Scientist: How does a nanobody grip a surface where acidic side chains lie among aromatic and other nonpolar ones? It has to cover the greasy groups without leaving charges stranded from water. That is the problem on a largely beta-strand face of a bacterial DUF4926 domain-containing protein.

The target is: MEKTKKIEEIEEFDKVLLKTGEIAYVVEIYGGGEAFEADIDKPNGKIETDMIWPKDIDKVFKKSKIN

The starting nanobody is: EVQLVESGGGVVQPGGSLRLSCAASGFTIRNAFLYWYRQAAGIERELIASISSSGNTWYVDSVKGRFTISRDNSENTMYLQMNSLRAEDTGLYYCARRRDSEVRRYLGNRLGYQYWGQGTLVTVSS

Modelled complex:
């Protein structure tokens, strides 16, 4: 079960769930969180990179792989 | 081979305008995610503007309302229109393109580096 964190806590490479239901990975953080560049997973294994905003994000997942 | 060549820099008085160009080769700028950075002497490069694959834009606060990023797909060129220039805008201006998303994903959670041009110098002085 993946834990979540606040949008203000987004870091590069964080996994997010978009309100569209799509999974995305943060590539760049603009203005300390005003906007983000993200690699968005699409059907058929395609990745589309676009700008997303805090309002587009449903969840931000914590990285939980501390072995 | 990806190449980016900046041009249009020069000397301009405060309050003046310049239009920078970033000519791309080795890829098409249609739907590419593109950036402008600048670097003043003794300071790290600063991201100042970006334009997403779908045309969405972001600007750092210090240039909002004064600078406009755009692209012309027919010329395979990105532009930065700079108005109301100030002395603190002086610096070397670079355009950049980030590595492809599949390369980023293959490298795990570590991004590769961006492709950079050589820069074009903007000097704002009276």
């Amino acid at each position: 079960m993946e834990k979540t964190k606040k949008i203000e806590e987004i870091e590069e490479f964080d996994k997010v769930l978009l309100k569209t239901g799509e999974i995305a990975y943060v590539v760049e953080i603009y203005g300390g969180g005003e906007a983000f560049e993200a690699d968005i997973d699409k059907p058929n294994g395609k990745i589309e990179t676009d700008m997303i905003w805090p309002k587009d994000i449903d969840k931000v997942f914590k990285k939980s792989k501390i072995n | 081979e990806v190449q980016l060549v900046e041009s249009g820099g020069g000397v301009v008085q405060p309050g003046g305008s310049l239009r920078l160009s970033c000519a791309a080769s080795g890829f098409t700028i249609r739907n590419a995610f593109l950036y402008w950075y600048r670097q003043a002497a003794g300071i790290e490069r600063e991201l100042i503007a970006s334009i997403s694959s779908s045309g969405n834009t972001w600007y750092v606060d210090s240039v909002k309302g004064r600078f406009t990023i755009s692209r012309d797909n027919s010329e395979n060129t990105m532009y930065l229109q700079m108005n109301s220039l100030r002395a603190e805008d002086t610096g070397l201006y670079y355009c950049a393109r980030r590595r492809d998303s599949e390369v980023r994903r293959y490298l795990g959670n570590r991004l590769g580096y961006q492709y950079w041009g050589q820069g074009t110098l903007v000097t704002v002085s009276s």

Colleague: Every structure and every change in binding here comes from computation, not measurement. Numbering is sequential along each chain and follows no antibody scheme. At the start, the binder's CDR1 and CDR2 loops lie over target Y30, D50 and M51, while arginines in its CDR3 loop pair with target E28, E37, D39 and D41. Each candidate carries substitutions in the binder and is compared with the baseline, the best design so far.

Scientist: What does W58S+R105W do?

Colleague: Predicted binding is reduced, so the baseline stays. W58 in CDR2 rests against target Y30 and M51 and hydrogen-bonds to E34, while R105 in CDR3 touches target Y25 and I47 and pairs with D41. The candidate has no reliable modelled pose. Losing either the large ring or the charge could be responsible.

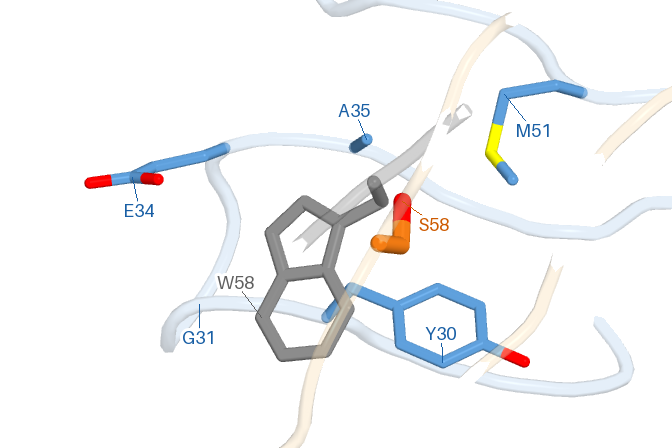
W58S is shown near target Y30, E34 and M51, with the old side chain gray, the new one orange and target residues blue. These views use one predicted model apiece and draw its polar contacts as dashes; some don't hold up in repeat predictions, and the text doesn't count them.

Scientist: And S50L+W58F+N109I?

Colleague: Predicted affinity is about the same, and a tie leaves the baseline in place. In CDR2, L50 gives up serine's hydrogen bond to target Y30 but lies against Y30 and M51. F58 meets target Y30 and A35, without the bond to E34, and I109 in CDR3 only grazes target F13. New packing may offset the lost hydrogen bonds.

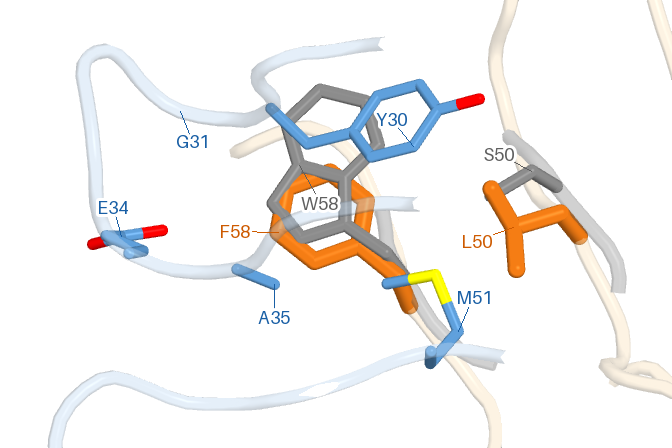
W58F and S50L appear beside target Y30, E34, A35 and M51.

Scientist: What about L111V, in CDR3?

Colleague: Predicted binding is essentially unchanged. The shorter valine loses leucine's contact with target F13 and V27, and binder N109 also leaves F13. That nonpolar patch seems to contribute little here.

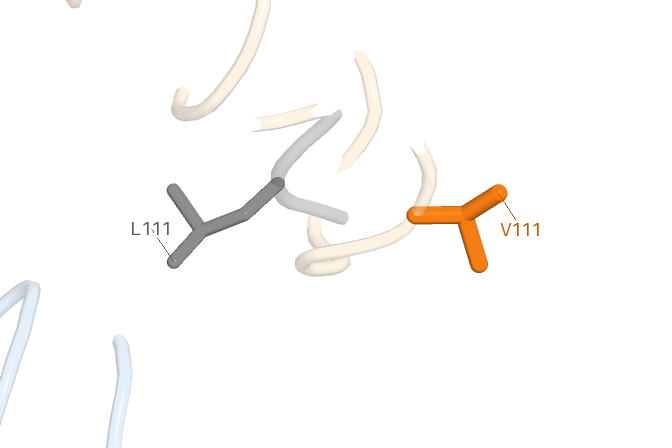
L111V is shown with the old binder laid onto the new pose.

Scientist: How does R98Y+L111Y fare?

Colleague: It performs much like the baseline in silico. R98 in CDR3 forms salt bridges with target E28 and E37, whereas tyrosine only hydrogen-bonds to E28, and Y111 finds no lasting partner. Binder R104 picks up target E37, which may compensate.

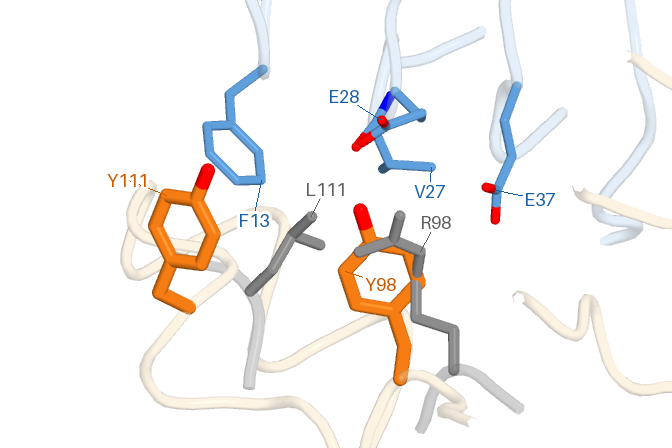
R98Y and L111Y are drawn with target F13, V27, E28 and E37.

Scientist: What happens with N56R, in CDR2?

Colleague: Predicted affinity is higher, and this becomes the baseline. Asparagine lies against target M51 and W53. Arginine keeps that contact, adding a salt bridge to target D50 and a hydrogen bond to the M51 backbone. Its reach and positive charge plausibly suit an acid beside a nonpolar patch, outweighing the hydrogen bonds lost by binder S50 and S53.

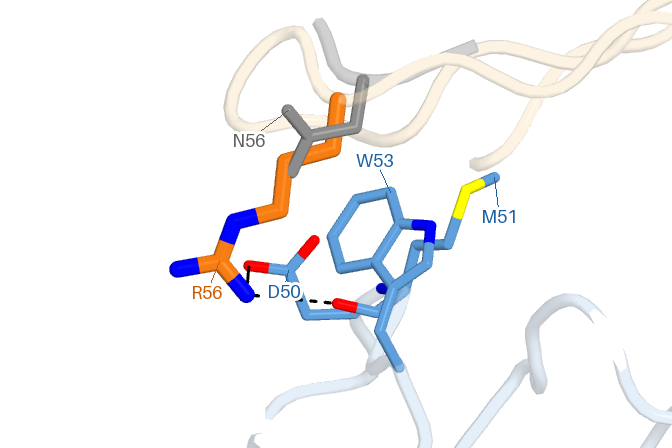
N56R is shown with target D50, M51 and W53.

Scientist: From there, what does S50R+S52T+R105Q give?

Colleague: It is computed to be strongly unfavorable and is dropped. In the baseline, CDR2's S50 sits against target Y30, S52 hydrogen-bonds to target D50, and CDR3's R105 pairs with target D41. The candidate cannot be placed with confidence. Crowding where the serines were is possible, but no substitution is isolated.

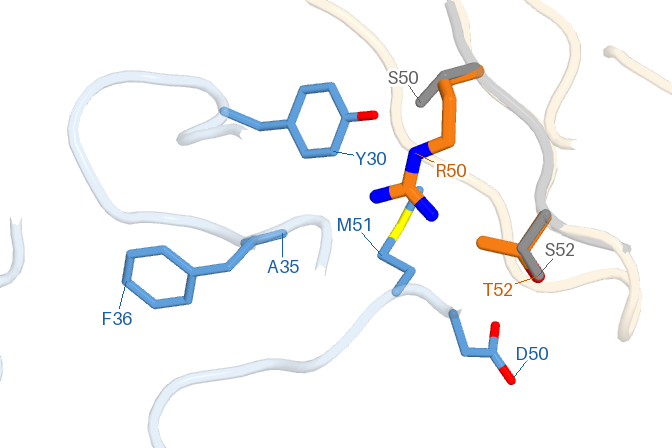
S50R and S52T are laid onto the earlier pose, near target Y30, D50 and M51.

Scientist: And F33L, in CDR1?

Colleague: It underperforms in silico, so phenylalanine stays. The ring spans target E37, T49, D50 and M51, and leucine no longer reaches T49. CDR3 contacts also change, with R104 leaving target D39 and replacing R105 at target D41. In this pose, either the reduced coverage or that rearrangement could account for the cost.

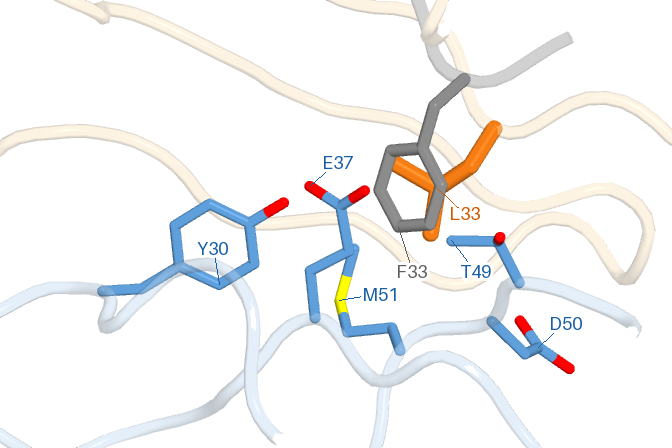
F33L appears among target E37, T49, D50 and M51.

Scientist: What does S101I do in CDR3?

Colleague: It is computed to be roughly neutral and is not kept. Serine's hydrogen bond to target T49 gives way to isoleucine resting against target D39, apparently an even exchange.

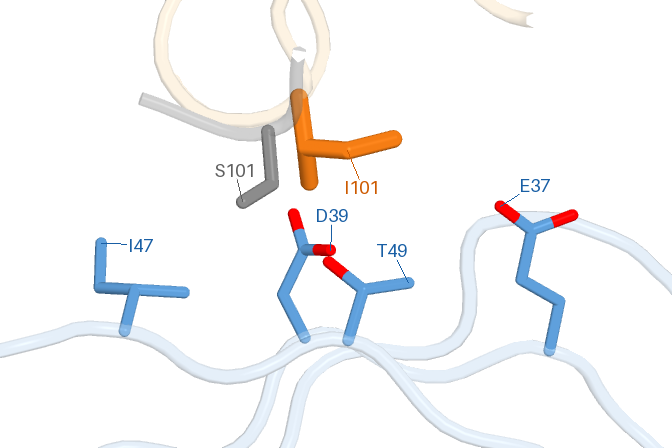
S101I is drawn with target E37, D39, I47 and T49.

Scientist: How about R105Y?

Colleague: Predicted affinity hardly moves. Arginine contacts target Y25 and pairs with D41, while tyrosine holds on to neither. Binder R104 takes up D41, suggesting that neighboring arginines can cover for one another.

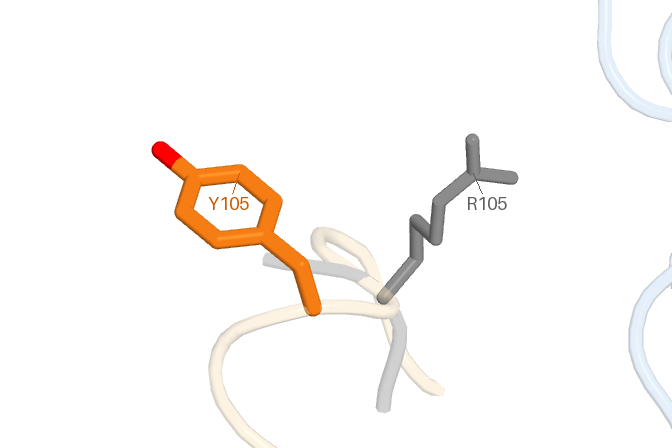
R105Y is shown with the old binder superimposed on the new pose.

Scientist: What comes of S52Y?

Colleague: Predicted affinity is lower, and serine stays. Its small hydroxyl side chain hydrogen-bonds to target D50, and with tyrosine no trustworthy pose emerges. Tyrosine also has a hydroxyl, but carries it on a bulky ring that probably does not fit here.

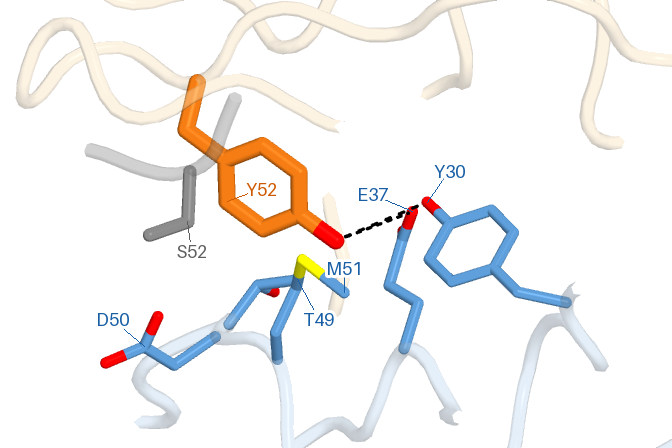
S52Y appears near target Y30, T49, D50 and M51.

Scientist: And T57S+S101D+R104T?

Colleague: Predicted binding is about unchanged. Position 57 in CDR2 only brushes target M51 and W53 with either side chain. In CDR3, position 101 loses its hydrogen bond to target T49, and 104 its salt bridge to target D39. Binder R98 takes over both partners, which may absorb the loss.

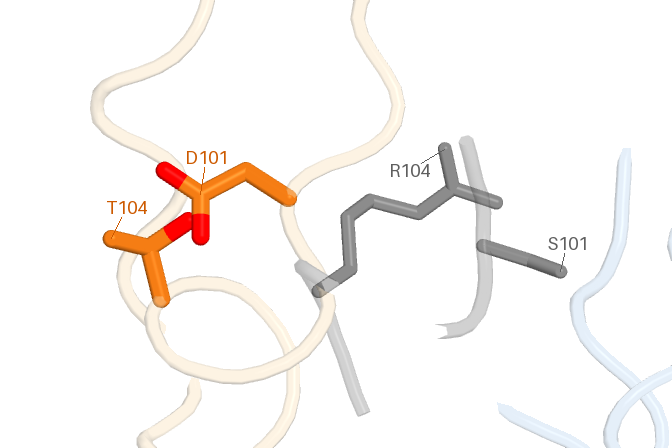
R104T and S101D are shown with the old binder laid onto the new pose.

Scientist: How does Y35I+S52K+R110F compare?

Colleague: Predicted binding is sharply reduced, and the candidate is set aside. In the baseline, Y35 in CDR1 leans on target Y30 and hydrogen-bonds to E37. Binder S52 bonds to target D50, and R110 in CDR3 pairs with target E12 and E28. Isoleucine and phenylalanine cannot supply those polar interactions, and lysine may be too long for position 52 despite its complementary charge. The modelled pose is too uncertain to show which change matters most.

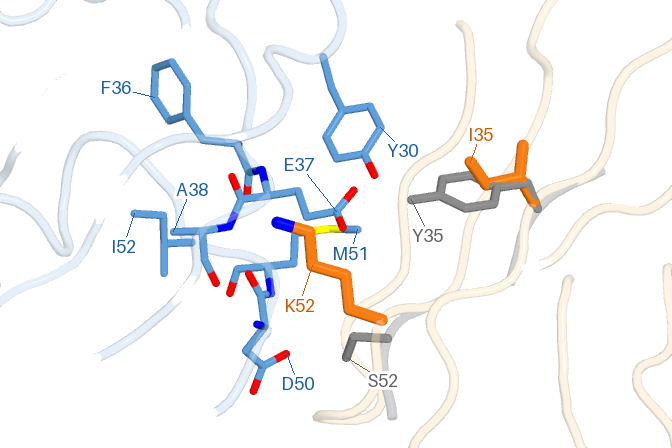
S52K and Y35I are laid onto the earlier pose, near target Y30, E37, D50 and M51.

Scientist: What is the effect of R110T?

Colleague: It is level with the baseline in silico. This CDR3 arginine pairs with target E12 and E28 and lies against V27, while threonine makes no persistent contact. Binder R98 loses target E28 as well. The contacts do not explain why this costs so little, but it suggests that losing R110's charge is not enough to account for the previous candidate's drop.

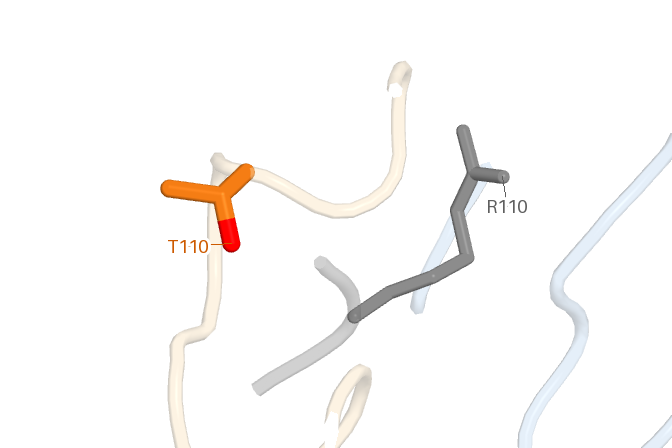
R110T is shown with the old binder overlaid on the new pose.

Scientist: What about R98N+S101I+V103G, all in CDR3?

Colleague: It outperforms the baseline in silico, so all three substitutions join N56R. N98 gives up arginine's salt bridges to target E28 and E37 and only skims E37 and T49. I101 trades serine's hydrogen bond to target T49 for nonpolar contact with target I47, and position 103 has no regular partner as either valine or glycine. Elsewhere, binder F33 reaches target Y30, and binder R99 hydrogen-bonds to the backbone of target V27. A smaller residue at 98 and a flexible glycine may let the loop settle differently. Since S101I alone is neutral, the credit belongs to the combination.

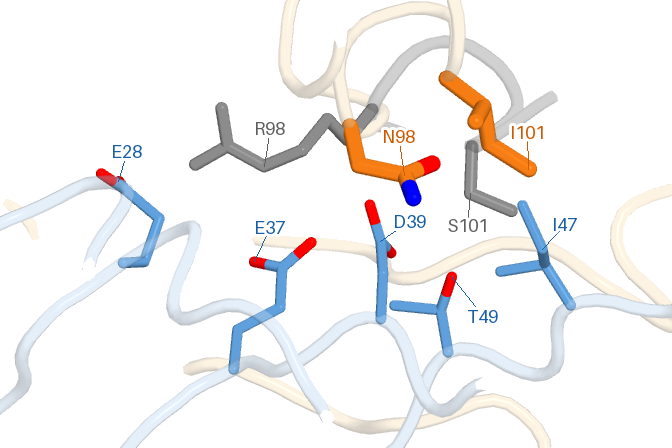
R98N and S101I are drawn with target E28, E37, I47 and T49.

Scientist: What does F33L+S54E+R56D give?

Colleague: It is computed to be unfavorable, and the baseline holds. L33 loses phenylalanine's contact with target Y30 and T49. In CDR2, E54 drops serine's hydrogen bond to target D50, and the aspartate at 56 touches only target W53, without arginine's hold on D50 and M51. Binder S52 also leaves D50, although S53 bonds to it instead. Placing two acids near a target acid is a likely liability, but F33L is costly on its own in the earlier background and may contribute.

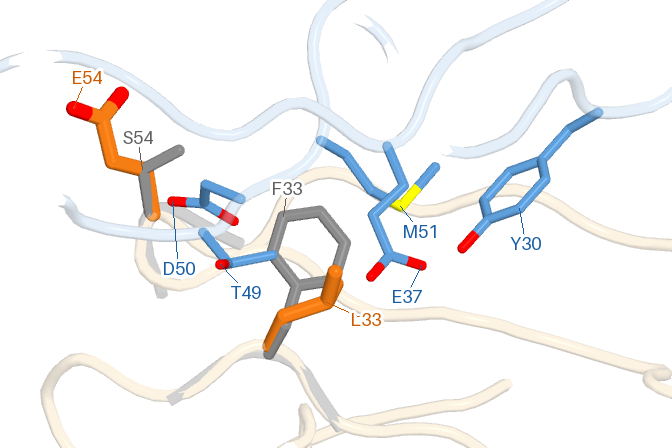
F33L and S54E appear near target Y30, T49, D50 and M51, with the old binder laid onto the new pose.

Scientist: And F33L+S53R?

Colleague: Predicted binding is improved, and both substitutions enter the baseline. S53 in CDR2 hardly reaches target T49, whereas arginine lies along target E48 and D50, forms a salt bridge with E48 and hydrogen-bonds to the T49 backbone. Its own backbone bonds to D50. L33 keeps target T49, D50 and M51 but lets go of Y30 and E37.

The pose shifts too. Binder S52 moves from target D50 to W53, and binder R56 now pairs with target D56, close to the like charge of target K55. Because the other candidates with F33L underperform, R53 is the likelier source of the gain. It is not tested alone, though, and leucine may suit the shifted pose.

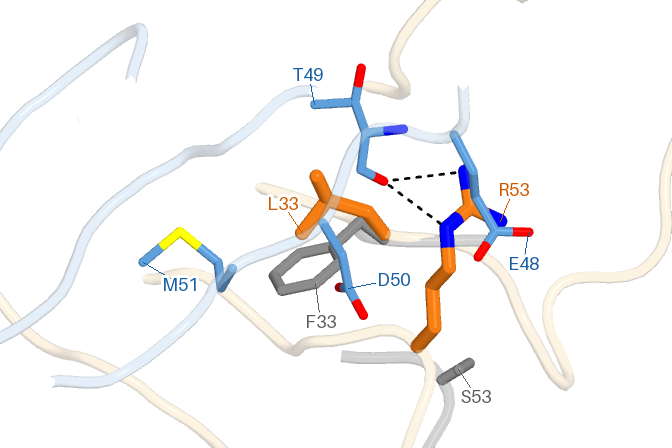
F33L and S53R are shown with target E48, T49, D50 and M51, with the old binder superimposed on the new pose.

Scientist: What happens with L33F+W58Y?

Colleague: Predicted affinity is far lower, so neither substitution is kept. In the baseline, L33 covers target T49, D50 and M51, while W58 spreads over target Y30, A35 and M51 and hydrogen-bonds to E34. The candidate yields no dependable pose. Phenylalanine may no longer fit the shifted arrangement, or tyrosine may be a poor replacement for the larger indole. Since F58 is tolerated in an earlier combination, ring size at 58 is not a sufficient explanation.

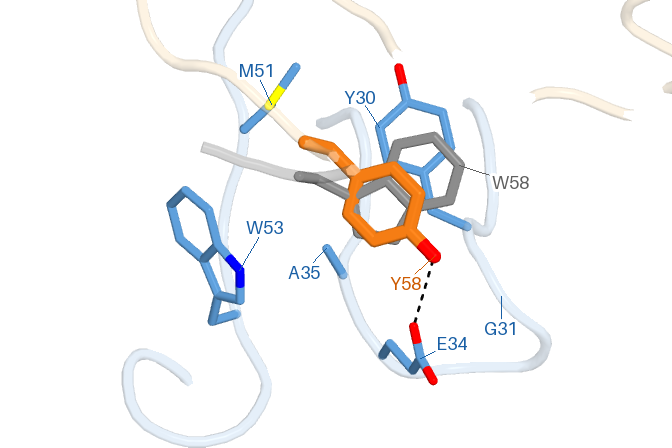
W58Y is drawn beside target Y30, E34, A35 and M51.

Scientist: How does S50R+R56Y+N98P fare?

Colleague: It underperforms by a wide margin in silico and is dropped. Binder S50 rests on target M51, R56 lies against target W53 and pairs with target D56, and N98 only brushes target E37 and T49. Where the new side chains would sit is unresolved. Tyrosine removes the charge at 56, and proline could distort CDR3. Both candidates containing S50R do very poorly, which casts suspicion on arginine there without isolating it. Leucine at 50 is tolerated in combination, so length or charge seems a likelier problem than any added bulk at all.

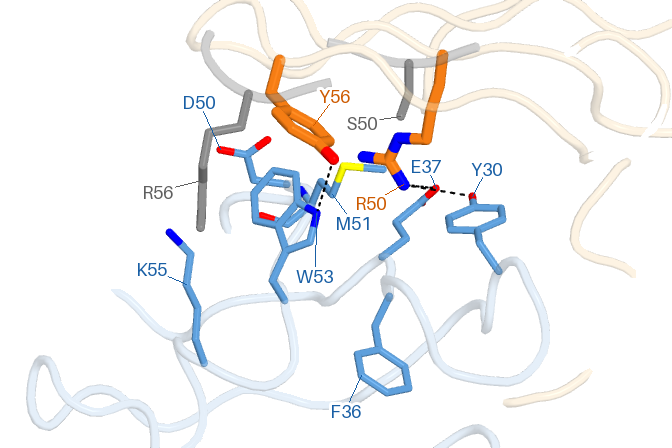
R56Y and S50R appear near target Y30, D50, M51, W53 and K55.

Scientist: Which design is best overall?

Colleague: It is the one carrying F33L+S53R+N56R+R98N+S101I+V103G. Its predicted binding is greatly improved over the start, and its interface is modelled with confidence.

Its sequence is: EVQLVESGGGVVQPGGSLRLSCAASGFTIRNALLYWYRQAAGIERELIASISRSGRTWYVDSVKGRFTISRDNSENTMYLQMNSLRAEDTGLYYCARNRDIEGRRYLGNRLGYQYWGQGTLVTVSS

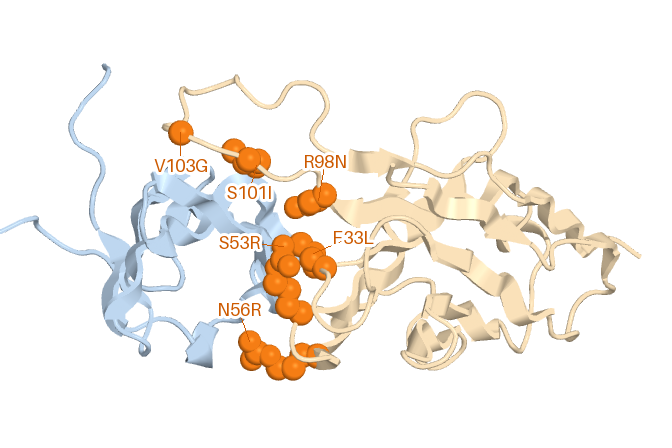
The whole final complex is shown with the target pale blue, the binder pale orange and the side chains that differ from the start as orange spheres.

Scientist: So what does this target want from a binder?

Colleague: The predictions favor an interface carried by CDR1 and CDR2, over target Y30 and the stretch from E48 to W53. They favor arginines at binder positions 53 and 56, where a long side chain can lie along the surface and end at an acid, target E48 and D56 respectively in the final pose. Around them, the best design keeps an aromatic ring at 58 over target Y30 and M51, a tyrosine at 35 bonded to target E37, and small serines at 50 and 52. Position 33 supplies nonpolar cover, with phenylalanine preferred in the earlier pose and leucine favored only in company with R53.

CDR3 is more forgiving. Several of its salt bridges and its contacts with target F13 can go at little predicted cost, and N98, I101 and G103 are favored as a set. In the final pose, its R105 and R110 pair with target D39 and E37.

The predictions argue against enlarging position 52 and, on evidence from combined substitutions only, against arginine at 50, acids at 54 and 56, and removing the ring at 35 or 58. Even on this acidic surface, positive charge appears to help only where it has room and a partner within reach, and a side chain that suits one pose needs checking again once the pose shifts.